# An antibody Fv against Bacillus subtilis YozK

The starting design was an antibody Fv whose heavy chain (HC) lay over loops of the DNA repair protein homolog YozK, while its light chain (LC) covered a neighbouring helix and strand. All structures and outcomes here came from computational prediction, not measurement, and real binding may differ.

Target sequence: MTDYSQFPRENILCVDMKSFYASVSAVAMGLNPLTCYLAVVGNTDRQGSVVLAASPALKKDFGIKTGSRLFEIPEDPRIYIVNPQMKLFIRVSTEITKLFYRFVPEKCVHTYSID

Starting design: VH: QVQLQESGPGLVKPSETLSLTCTVSGFSVSSGSWHWVRQAPGKGLEWLGVINKSGSTTYNTPFTSRLTISVDTSKNQFSLKLSSVTAADTAVYYCAREFYNIIDHWGQGTLVTVSS VL: EIVLTQSPDFQSVTPKEKVTITCRASQSVEIRLHWYQQKPDQSPKLLIKHANQLLSGIPSRFSGSGSGTDFTLTINSLEAEDAATYYCQQLETVPPTFGQGTKLEIK

Modelled complex:
């Protein structure tokens, strides 16, 4: 019978960046990322286009989340629909990763997805 | 893929009704809000009116007595009628789509001249 | 009605120079100010939405800034193809309104 008290224990912090692109877009527009209604959508010409990121308030108040379709978003004037700004997203992601290096060694930081 | 094309007579006599049609392709006319905007030669853009998804219309104040905007879903078209025209109504007329509160696609425009 | 006033009305510019066009709203539109380009004999084309959100396919030399009542369109290194008339536009208050336009010509 294995005594689990002998195995090393490590603390792992997992940072989920799913709402990140919506927050980056909101800040770039001068909006409060926590209270604004914002969706990042790749192709606004098609109603079946997928929401790539949604602000927390958009999810809470309208039920719109990553994977929702554009046609599920009401045409409420408070809701901003923006295109992905991939150069900006990559630049900000890099700066956040550099900030993490101030608290943990580089070998302890893993990026699994930019989405 | 969304395309808008204005069509109608290029010459209209004073006091008659200017009638234009916008044909929409690549998108359902029932799914957007549809604007008419005009531009007199050498002048800026002038908003005329809109018909929304519910069929409700809003017209710019100077045109409220003369302007009618309507939708024909069977032909995927929307239309403008402007009655009692004068030379001041000579302009390029544009149809345009509003989608999620942005006017994002325009037709090519059609010149309408009001002349005897 | 929200009046949008652009400045200048007209500008003759040298290629590769930086161009700045301003738009002032008679009352706050927050960030709901959009920019259009109209080349001669063409329809307007949306460049920037919500003050600073560049549309897909628009060259990165175009940028927008501002909020409230004061807005700026910037072309950082003008190219000959940028000769056009530029309009700011708001759609938040009925009636939707356009600025009077700013015409850019190449020297």
């Amino acid at each position: 019978m294995t005594d689990y008290s002998q195995f090393p224990r490590e603390n792992i912090l997992c940072v989920d960046m799913k709402s990140f692109y919506a927050s980056v877009s909101a800040v770039a527009m001068g909006l409060n990322p926590l209270t604004c209604y914002l969706a990042v959508v790749g192709n606004t010409d098609r109603q079946g286009s997928v929401v790539l990121a949604a602000s927390p308030a958009l999810k809470k108040d309208f039920g719109i989340k990553t994977g929702s379709r554009l046609f599920e978003i009401p045409e409420d004037p408070r809701i901003y629909i923006v295109n992905p700004q991939m150069k900006l997203f990559i630049r900000v992601s890099t700066e956040i990763t550099k900030l993490f290096y101030r608290f943990v060694p580089e070998k302890c930081v893993h990026t699994y997805s930019i989405d | 893929q969304v395309q808008l094309q204005e069509s109608g007579p290029g010459l209209v006599k004073p006091s008659e009704t200017l009638s234009l049609t916008c044909t929409v392709s690549g998108f359902s006319v029932s799914s957007g809000s549809w604007h008419w905007v005009r531009q007199a030669p050498g002048k800026g853009l002038e908003w005329l009116g809109v018909i929304n998804k519910s069929g409700s219309t809003t017209y710019n104040t100077p045109f409220t007595s003369r302007l009618t905007i309507s939708v024909d879903t069977s032909k995927n078209q929307f239309s403008l009628k402007l009655s009692s025209v004068t030379a001041a109504d000579t302009a390029v007329y544009y149809c345009a789509r509003e989608f999620y509160n942005i006017i994002d696609h325009w037709g090519q425009g059609t010149l309408v001249t009001v002349s005897s | 009605e929200i009046v949008l006033t652009q400045s200048p009305d007209f500008q003759s510019v040298t290629p590769k120079e930086k161009v700045t066009i301003t738009c002032r709203a008679s009352q706050s539109v927050e960030i709901r100010l959009h920019w259009y380009q109209q080349k001669p004999d063409q329809s307007p084309k949306l460049l920037i939405k919500h003050a600073n959100q560049l549309l897909s396919g628009i060259p990165s030399r175009f940028s927008g800034s501002g909020s409230g009542t004061d807005f700026t369109l910037t072309i950082n290194s003008l190219e000959a193809e940028d000769a056009a008339t530029y309009y700011c536009q708001q759609l938040e208050t009925v009636p939707p309104t356009f600025g009077q336009g700013t015409k850019l010509e190449i020297k």

Numbering is sequential along each chain, and residues without an HC or LC label belong to the target. HC Tyr100 sat among Leu70, Ile73 and Ile81, with salt bridges nearby from HC Arg97 to Asp45 and HC Lys53 to Glu75. The LC loops gathered around Met29 and Tyr80. Each candidate was built on and compared with the baseline, the best design so far.

## The Leu70 patch and the Tyr80 strand

Candidate 1 combined HC Tyr100Phe, LC Ile31Val and LC Arg32Val. The tyrosine had hydrogen-bonded to the Leu70 and Ile73 backbone, the isoleucine had touched Met29, Leu31 and Tyr80, and the arginine had hydrogen-bonded to Tyr80 and the Pro77 backbone. Predicted binding was greatly reduced. The complex could not be placed reliably, perhaps because both chains gave up contacts at once.

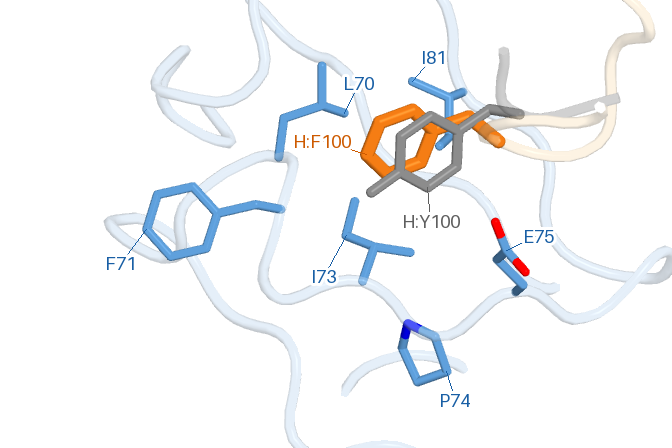
HC Tyr100Phe near Leu70, Ile73 and Ile81, with the old side chain gray, the new one orange and target residues blue. In every panel, a dashed line is a polar contact in that particular model; some don't hold up in repeat predictions, and the text doesn't count them.

Candidate 2 paired HC Tyr100Phe with LC Glu92Gln, at a position without lasting target contact. This left predicted binding essentially unchanged. Phenylalanine lost the backbone hydrogen bonds but still rested against Leu70, Ile73 and Ile81. The ring therefore seemed more important than its hydroxyl, which cast suspicion on the LC edits in candidate 1.

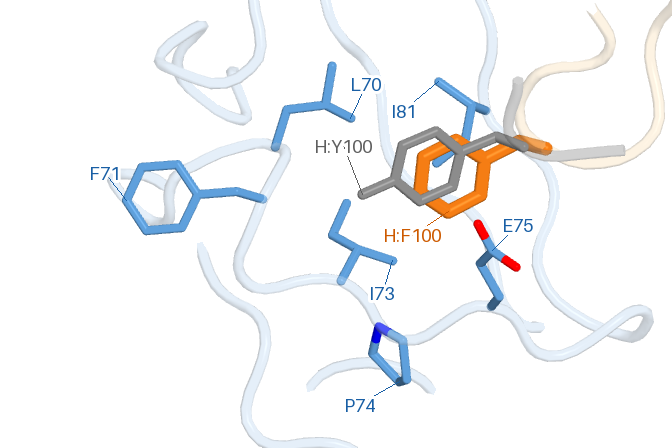
HC Tyr100Phe beside target Leu70, Ile73, Glu75 and Ile81.

## The HC loops between Gln47 and Pro77

In candidate 3, HC Ser31Asp replaced a serine that grazed Gln47 and Glu75, and HC Asn101Tyr replaced an asparagine lying against Pro77. Predicted binding was reduced. The aspartate hydrogen-bonded to Gln47 and the tyrosine met Asp76 and Pro77, but HC Phe99 left Gln47 and LC Gln53 left Val82. The added bulk may have displaced existing packing.

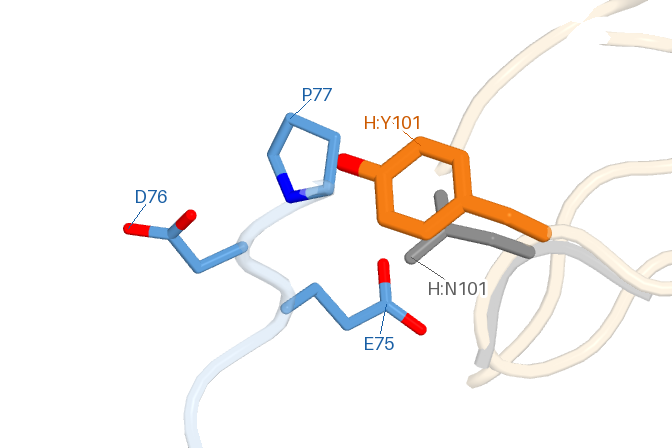
HC Asn101Tyr with target Glu75, Asp76 and Pro77.

Candidate 4, HC Phe99Thr, changed a ring that touched Thr44, Gln47 and Leu70. The result was reduced predicted binding. Threonine only brushed Glu75, and Asp45 lost its bonds to HC Arg97 and HC His105. In this baseline, the ring probably helped position the surrounding loop.

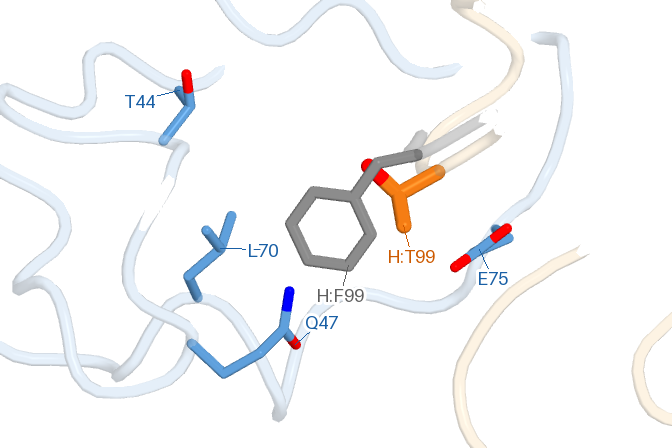
HC Phe99Thr among target Thr44, Gln47, Leu70 and Glu75.

Candidate 5 placed HC Ser31Leu where the serine skimmed Gln47 and Glu75. Predicted binding stayed about the same. Leucine made equally faint contact, suggesting that this polar rim offered little surface for burying a hydrophobic group.

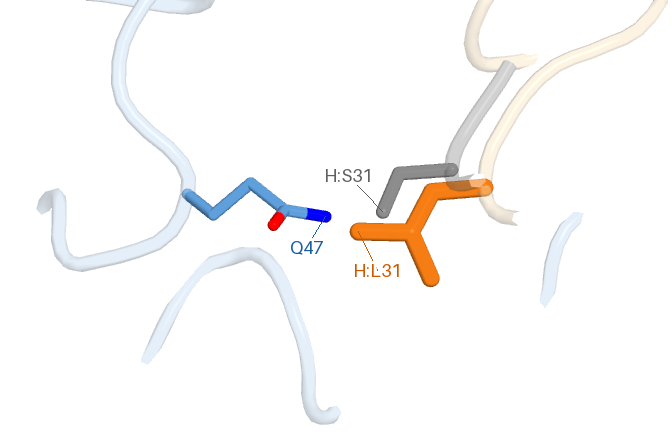
HC Ser31Leu next to target Gln47.

Candidate 6 carried HC Tyr100Lys, exchanging the ring that lay against Leu70, Ile73, Glu75 and Ile81. Predicted binding was sharply reduced, and no dependable arrangement emerged. A flexible, charged side chain was probably a poor match for a largely hydrophobic patch that had accepted phenylalanine.

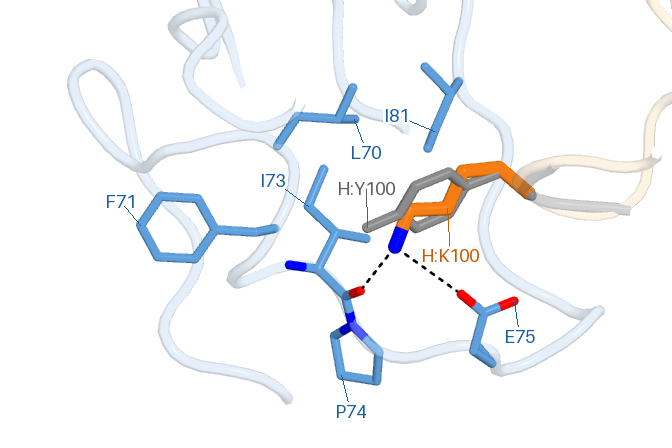
HC Tyr100Lys near target Leu70, Ile73, Glu75 and Ile81.

## The Met29 helix and the Gln47 rim

Candidate 7 introduced LC Gln53Trp where glutamine had touched Met29 and Val82. Predicted binding improved, and this became the baseline. Tryptophan kept those partners, reached Ser25, Gln85 and Leu88, and hydrogen-bonded to the Asn83 backbone. The LC Leu54 backbone also bonded to Asn83. The broad indole likely covered hydrophobic surface beyond glutamine's reach while still offering a hydrogen-bond donor.

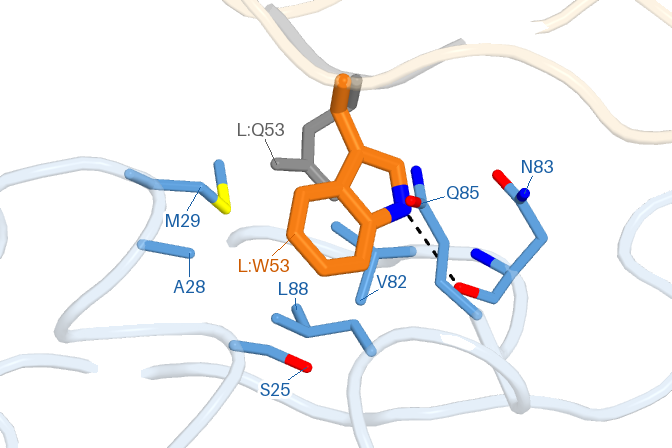
LC Gln53Trp with target Ser25, Met29, Val82, Asn83, Gln85 and Leu88.

Candidate 8 joined HC Ser31Asn with LC Asn52Leu. In the new baseline, the serine hydrogen-bonded to Gln47 and the LC asparagine to the Ala28 backbone. Together the edits reduced predicted binding. HC Asn31 kept the Gln47 bond, whereas LC Leu52 merely leaned on Ala28 and Met29. Losing the backbone bond was a plausible cause, though neither edit was tried alone.

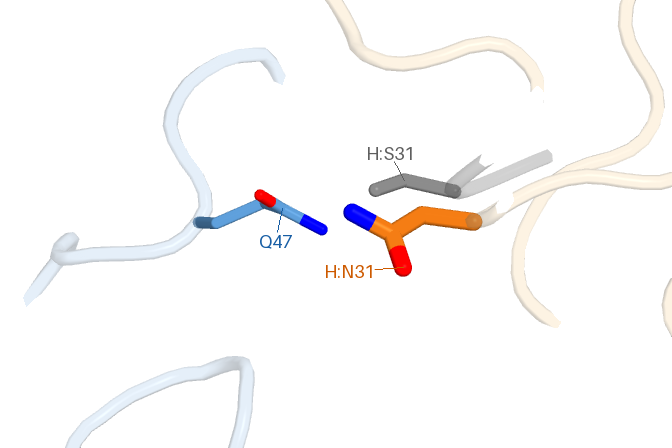
HC Ser31Asn beside target Gln47.

Candidate 9 made LC Ile31Asp and LC Arg32Tyr. The isoleucine had covered Met29, Leu31 and Tyr80, while the arginine lay along Tyr80 and bonded to the Pro77 backbone. A large reduction in predicted binding followed, with no trustworthy placement of the Fv. As in candidate 1, disturbing this pair may have removed an anchor, here with the added cost of a charge facing hydrophobic residues.

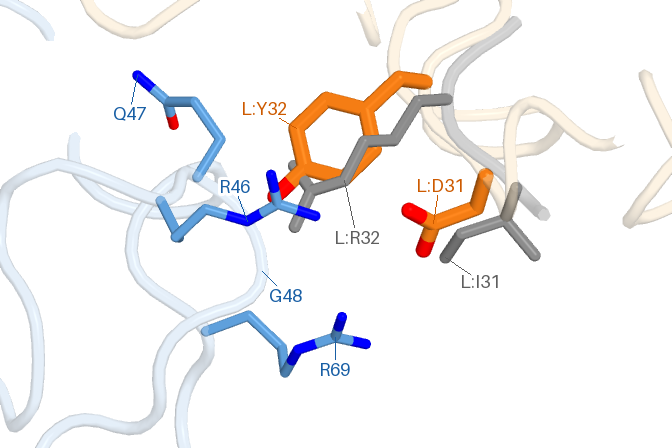
LC Arg32Tyr and LC Ile31Asp, with the old binder overlaid on the new pose, near target Arg46, Gln47, Gly48 and Arg69.

## Around Gln47, Glu75 and Asn83

Candidate 10 took HC Ser31Asp alone, replacing the serine bonded to Gln47. Predicted binding was effectively unchanged. Aspartate only grazed Gln47 and Glu75, so that bond appeared dispensable. This pointed toward HC Asn101Tyr as the liability in candidate 3, although the baselines differed.

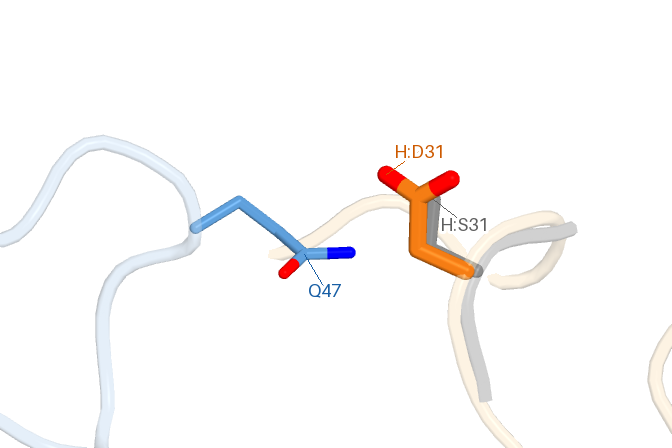
HC Ser31Asp near target Gln47.

Candidate 11 repeated HC Phe99Thr, with the ring now touching Gln47 and Leu70. This time predicted binding held about level. Threonine again made little contact, and the HC Arg97 salt bridge to Asp45 again disappeared. LC Trp53 may have made these losses easier to absorb.

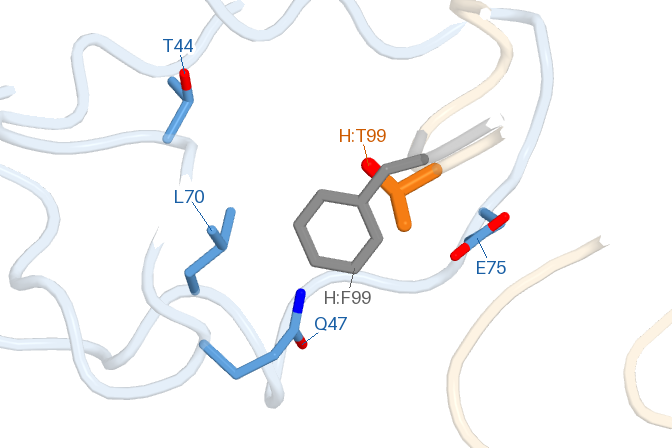
HC Phe99Thr with target Thr44, Gln47, Leu70 and Glu75.

Candidate 12 combined HC Ser31Asp, HC Ser54Lys and LC Leu55Gln. HC Ser31 had bonded to Gln47, HC Ser54 had no regular partner, and LC Leu55 had brushed Asn83. Predicted binding was slightly improved, and all three edits entered the baseline. The new side chains made little or no contact, but HC Lys53 settled against Glu75 and LC Lys49 switched its hydrogen bond from the Ile81 backbone to Asn83. The gain may have been indirect and could not be assigned to one edit.

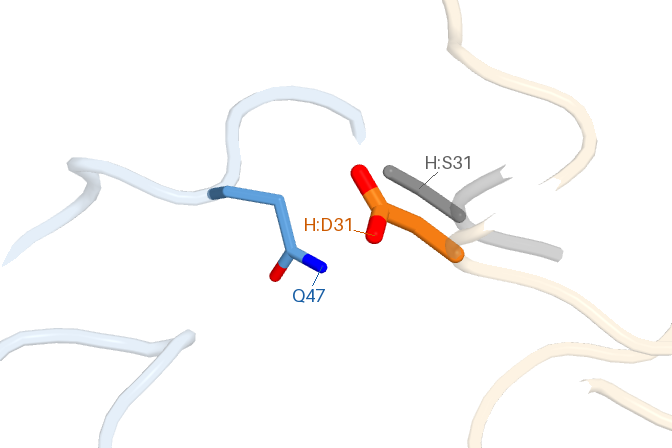
HC Ser31Asp alongside target Gln47.

## CDR3 positions behind the contact surface

Candidate 13 applied LC Glu92Phe and LC Val94Leu to residues without persistent target contact. No appreciable change in predicted binding resulted. Neither replacement engaged the target, which probably explained the tolerance.

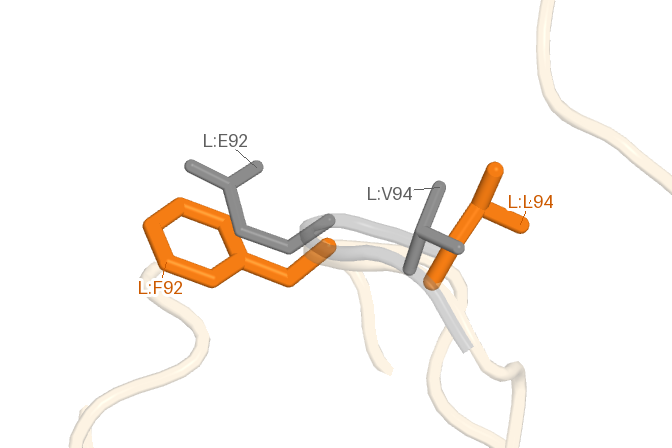
LC Glu92Phe and LC Val94Leu, with no target residue close enough to draw.

Candidate 14 paired LC Glu92Phe with HC Ile102Val, at another position off the contact surface. The pair improved predicted binding and was carried forward. Neither new residue held a target contact, but HC Tyr100 gained a hydrogen bond to the Pro74 backbone and packing against Ile79. The smaller valine may have let its loop resettle, although it was never tried alone.

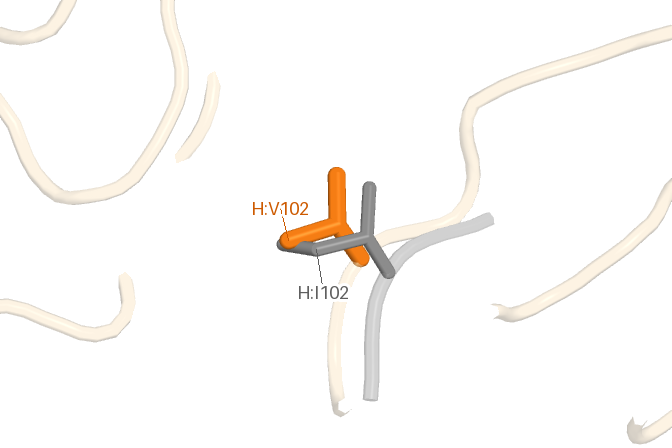
HC Ile102Val, with no target residue within drawing range.

## The Asp45 loop

Candidate 15 brought together HC Phe27Ile, HC Asp31Asn and HC Arg97Ser. The phenylalanine had touched Asp45 and Gln47, the aspartate had touched Gln47, and the arginine had formed the Asp45 salt bridge. Predicted binding was reduced. Isoleucine retained only Gln47, the other new residues had no stable partners, and HC Phe99 left Thr44 and Leu70. Losing packing and charge pairing together likely loosened this side of the interface.

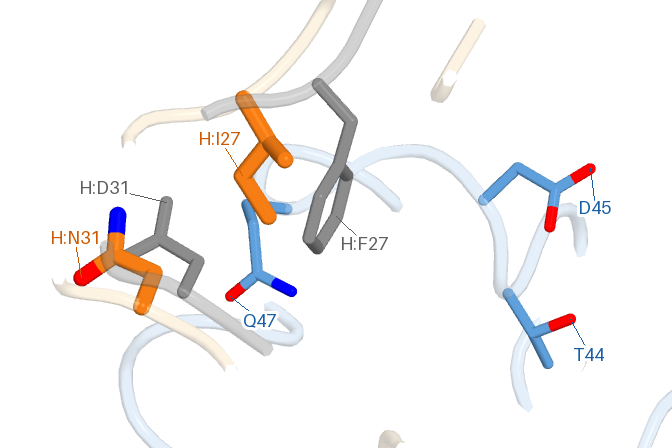
HC Phe27Ile and HC Asp31Asn near target Thr44, Asp45 and Gln47.

## The whole interface

Candidate 14 was the best design, with a confidently modelled interface and greatly improved predicted binding over the start. It carried HC Ser31Asp, HC Ser54Lys, HC Ile102Val, LC Gln53Trp, LC Leu55Gln and LC Glu92Phe.

Final design: VH: QVQLQESGPGLVKPSETLSLTCTVSGFSVSDGSWHWVRQAPGKGLEWLGVINKKGSTTYNTPFTSRLTISVDTSKNQFSLKLSSVTAADTAVYYCAREFYNVIDHWGQGTLVTVSS VL: EIVLTQSPDFQSVTPKEKVTITCRASQSVEIRLHWYQQKPDQSPKLLIKHANWLQSGIPSRFSGSGSGTDFTLTINSLEAEDAATYYCQQLFTVPPTFGQGTKLEIK

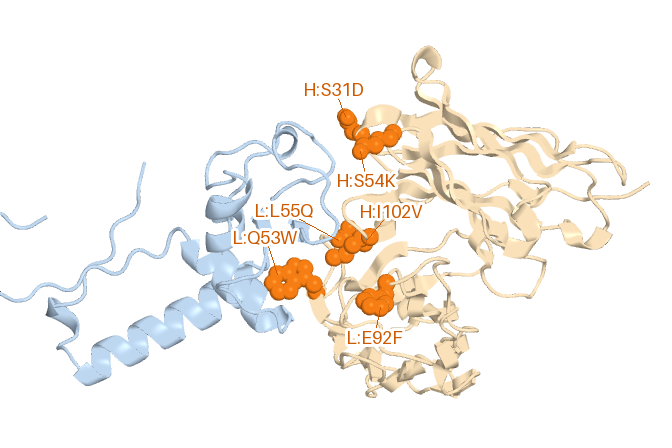
The final complex, with the target pale blue, the binder pale orange and side chains that differ from the start as orange spheres.

The predictions favored aromatic anchors on the target's hydrophobic patches. Tryptophan at LC position 53, spanning Met29, Val82 and Leu88, was the only edit that helped on its own. HC position 100 suited tyrosine or phenylalanine against Ile73 and Ile81. Evidence from combined edits also favored keeping hydrophobic LC Ile31 and long, hydrogen-bonding LC Arg32 around Tyr80, a donor at LC position 52 for the Ala28 backbone, and HC Phe27 and HC Arg97 at Asp45.

The predictions disfavored lysine at HC position 100, joint replacement of LC Ile31 and LC Arg32, and probably a bulky ring at HC position 101. Shrinking HC Phe99 was costly or neutral depending on the baseline. HC position 31 and LC position 92 tolerated varied chemistry, and some combinations of edits away from the contact surface appeared to help by adjusting their neighbours.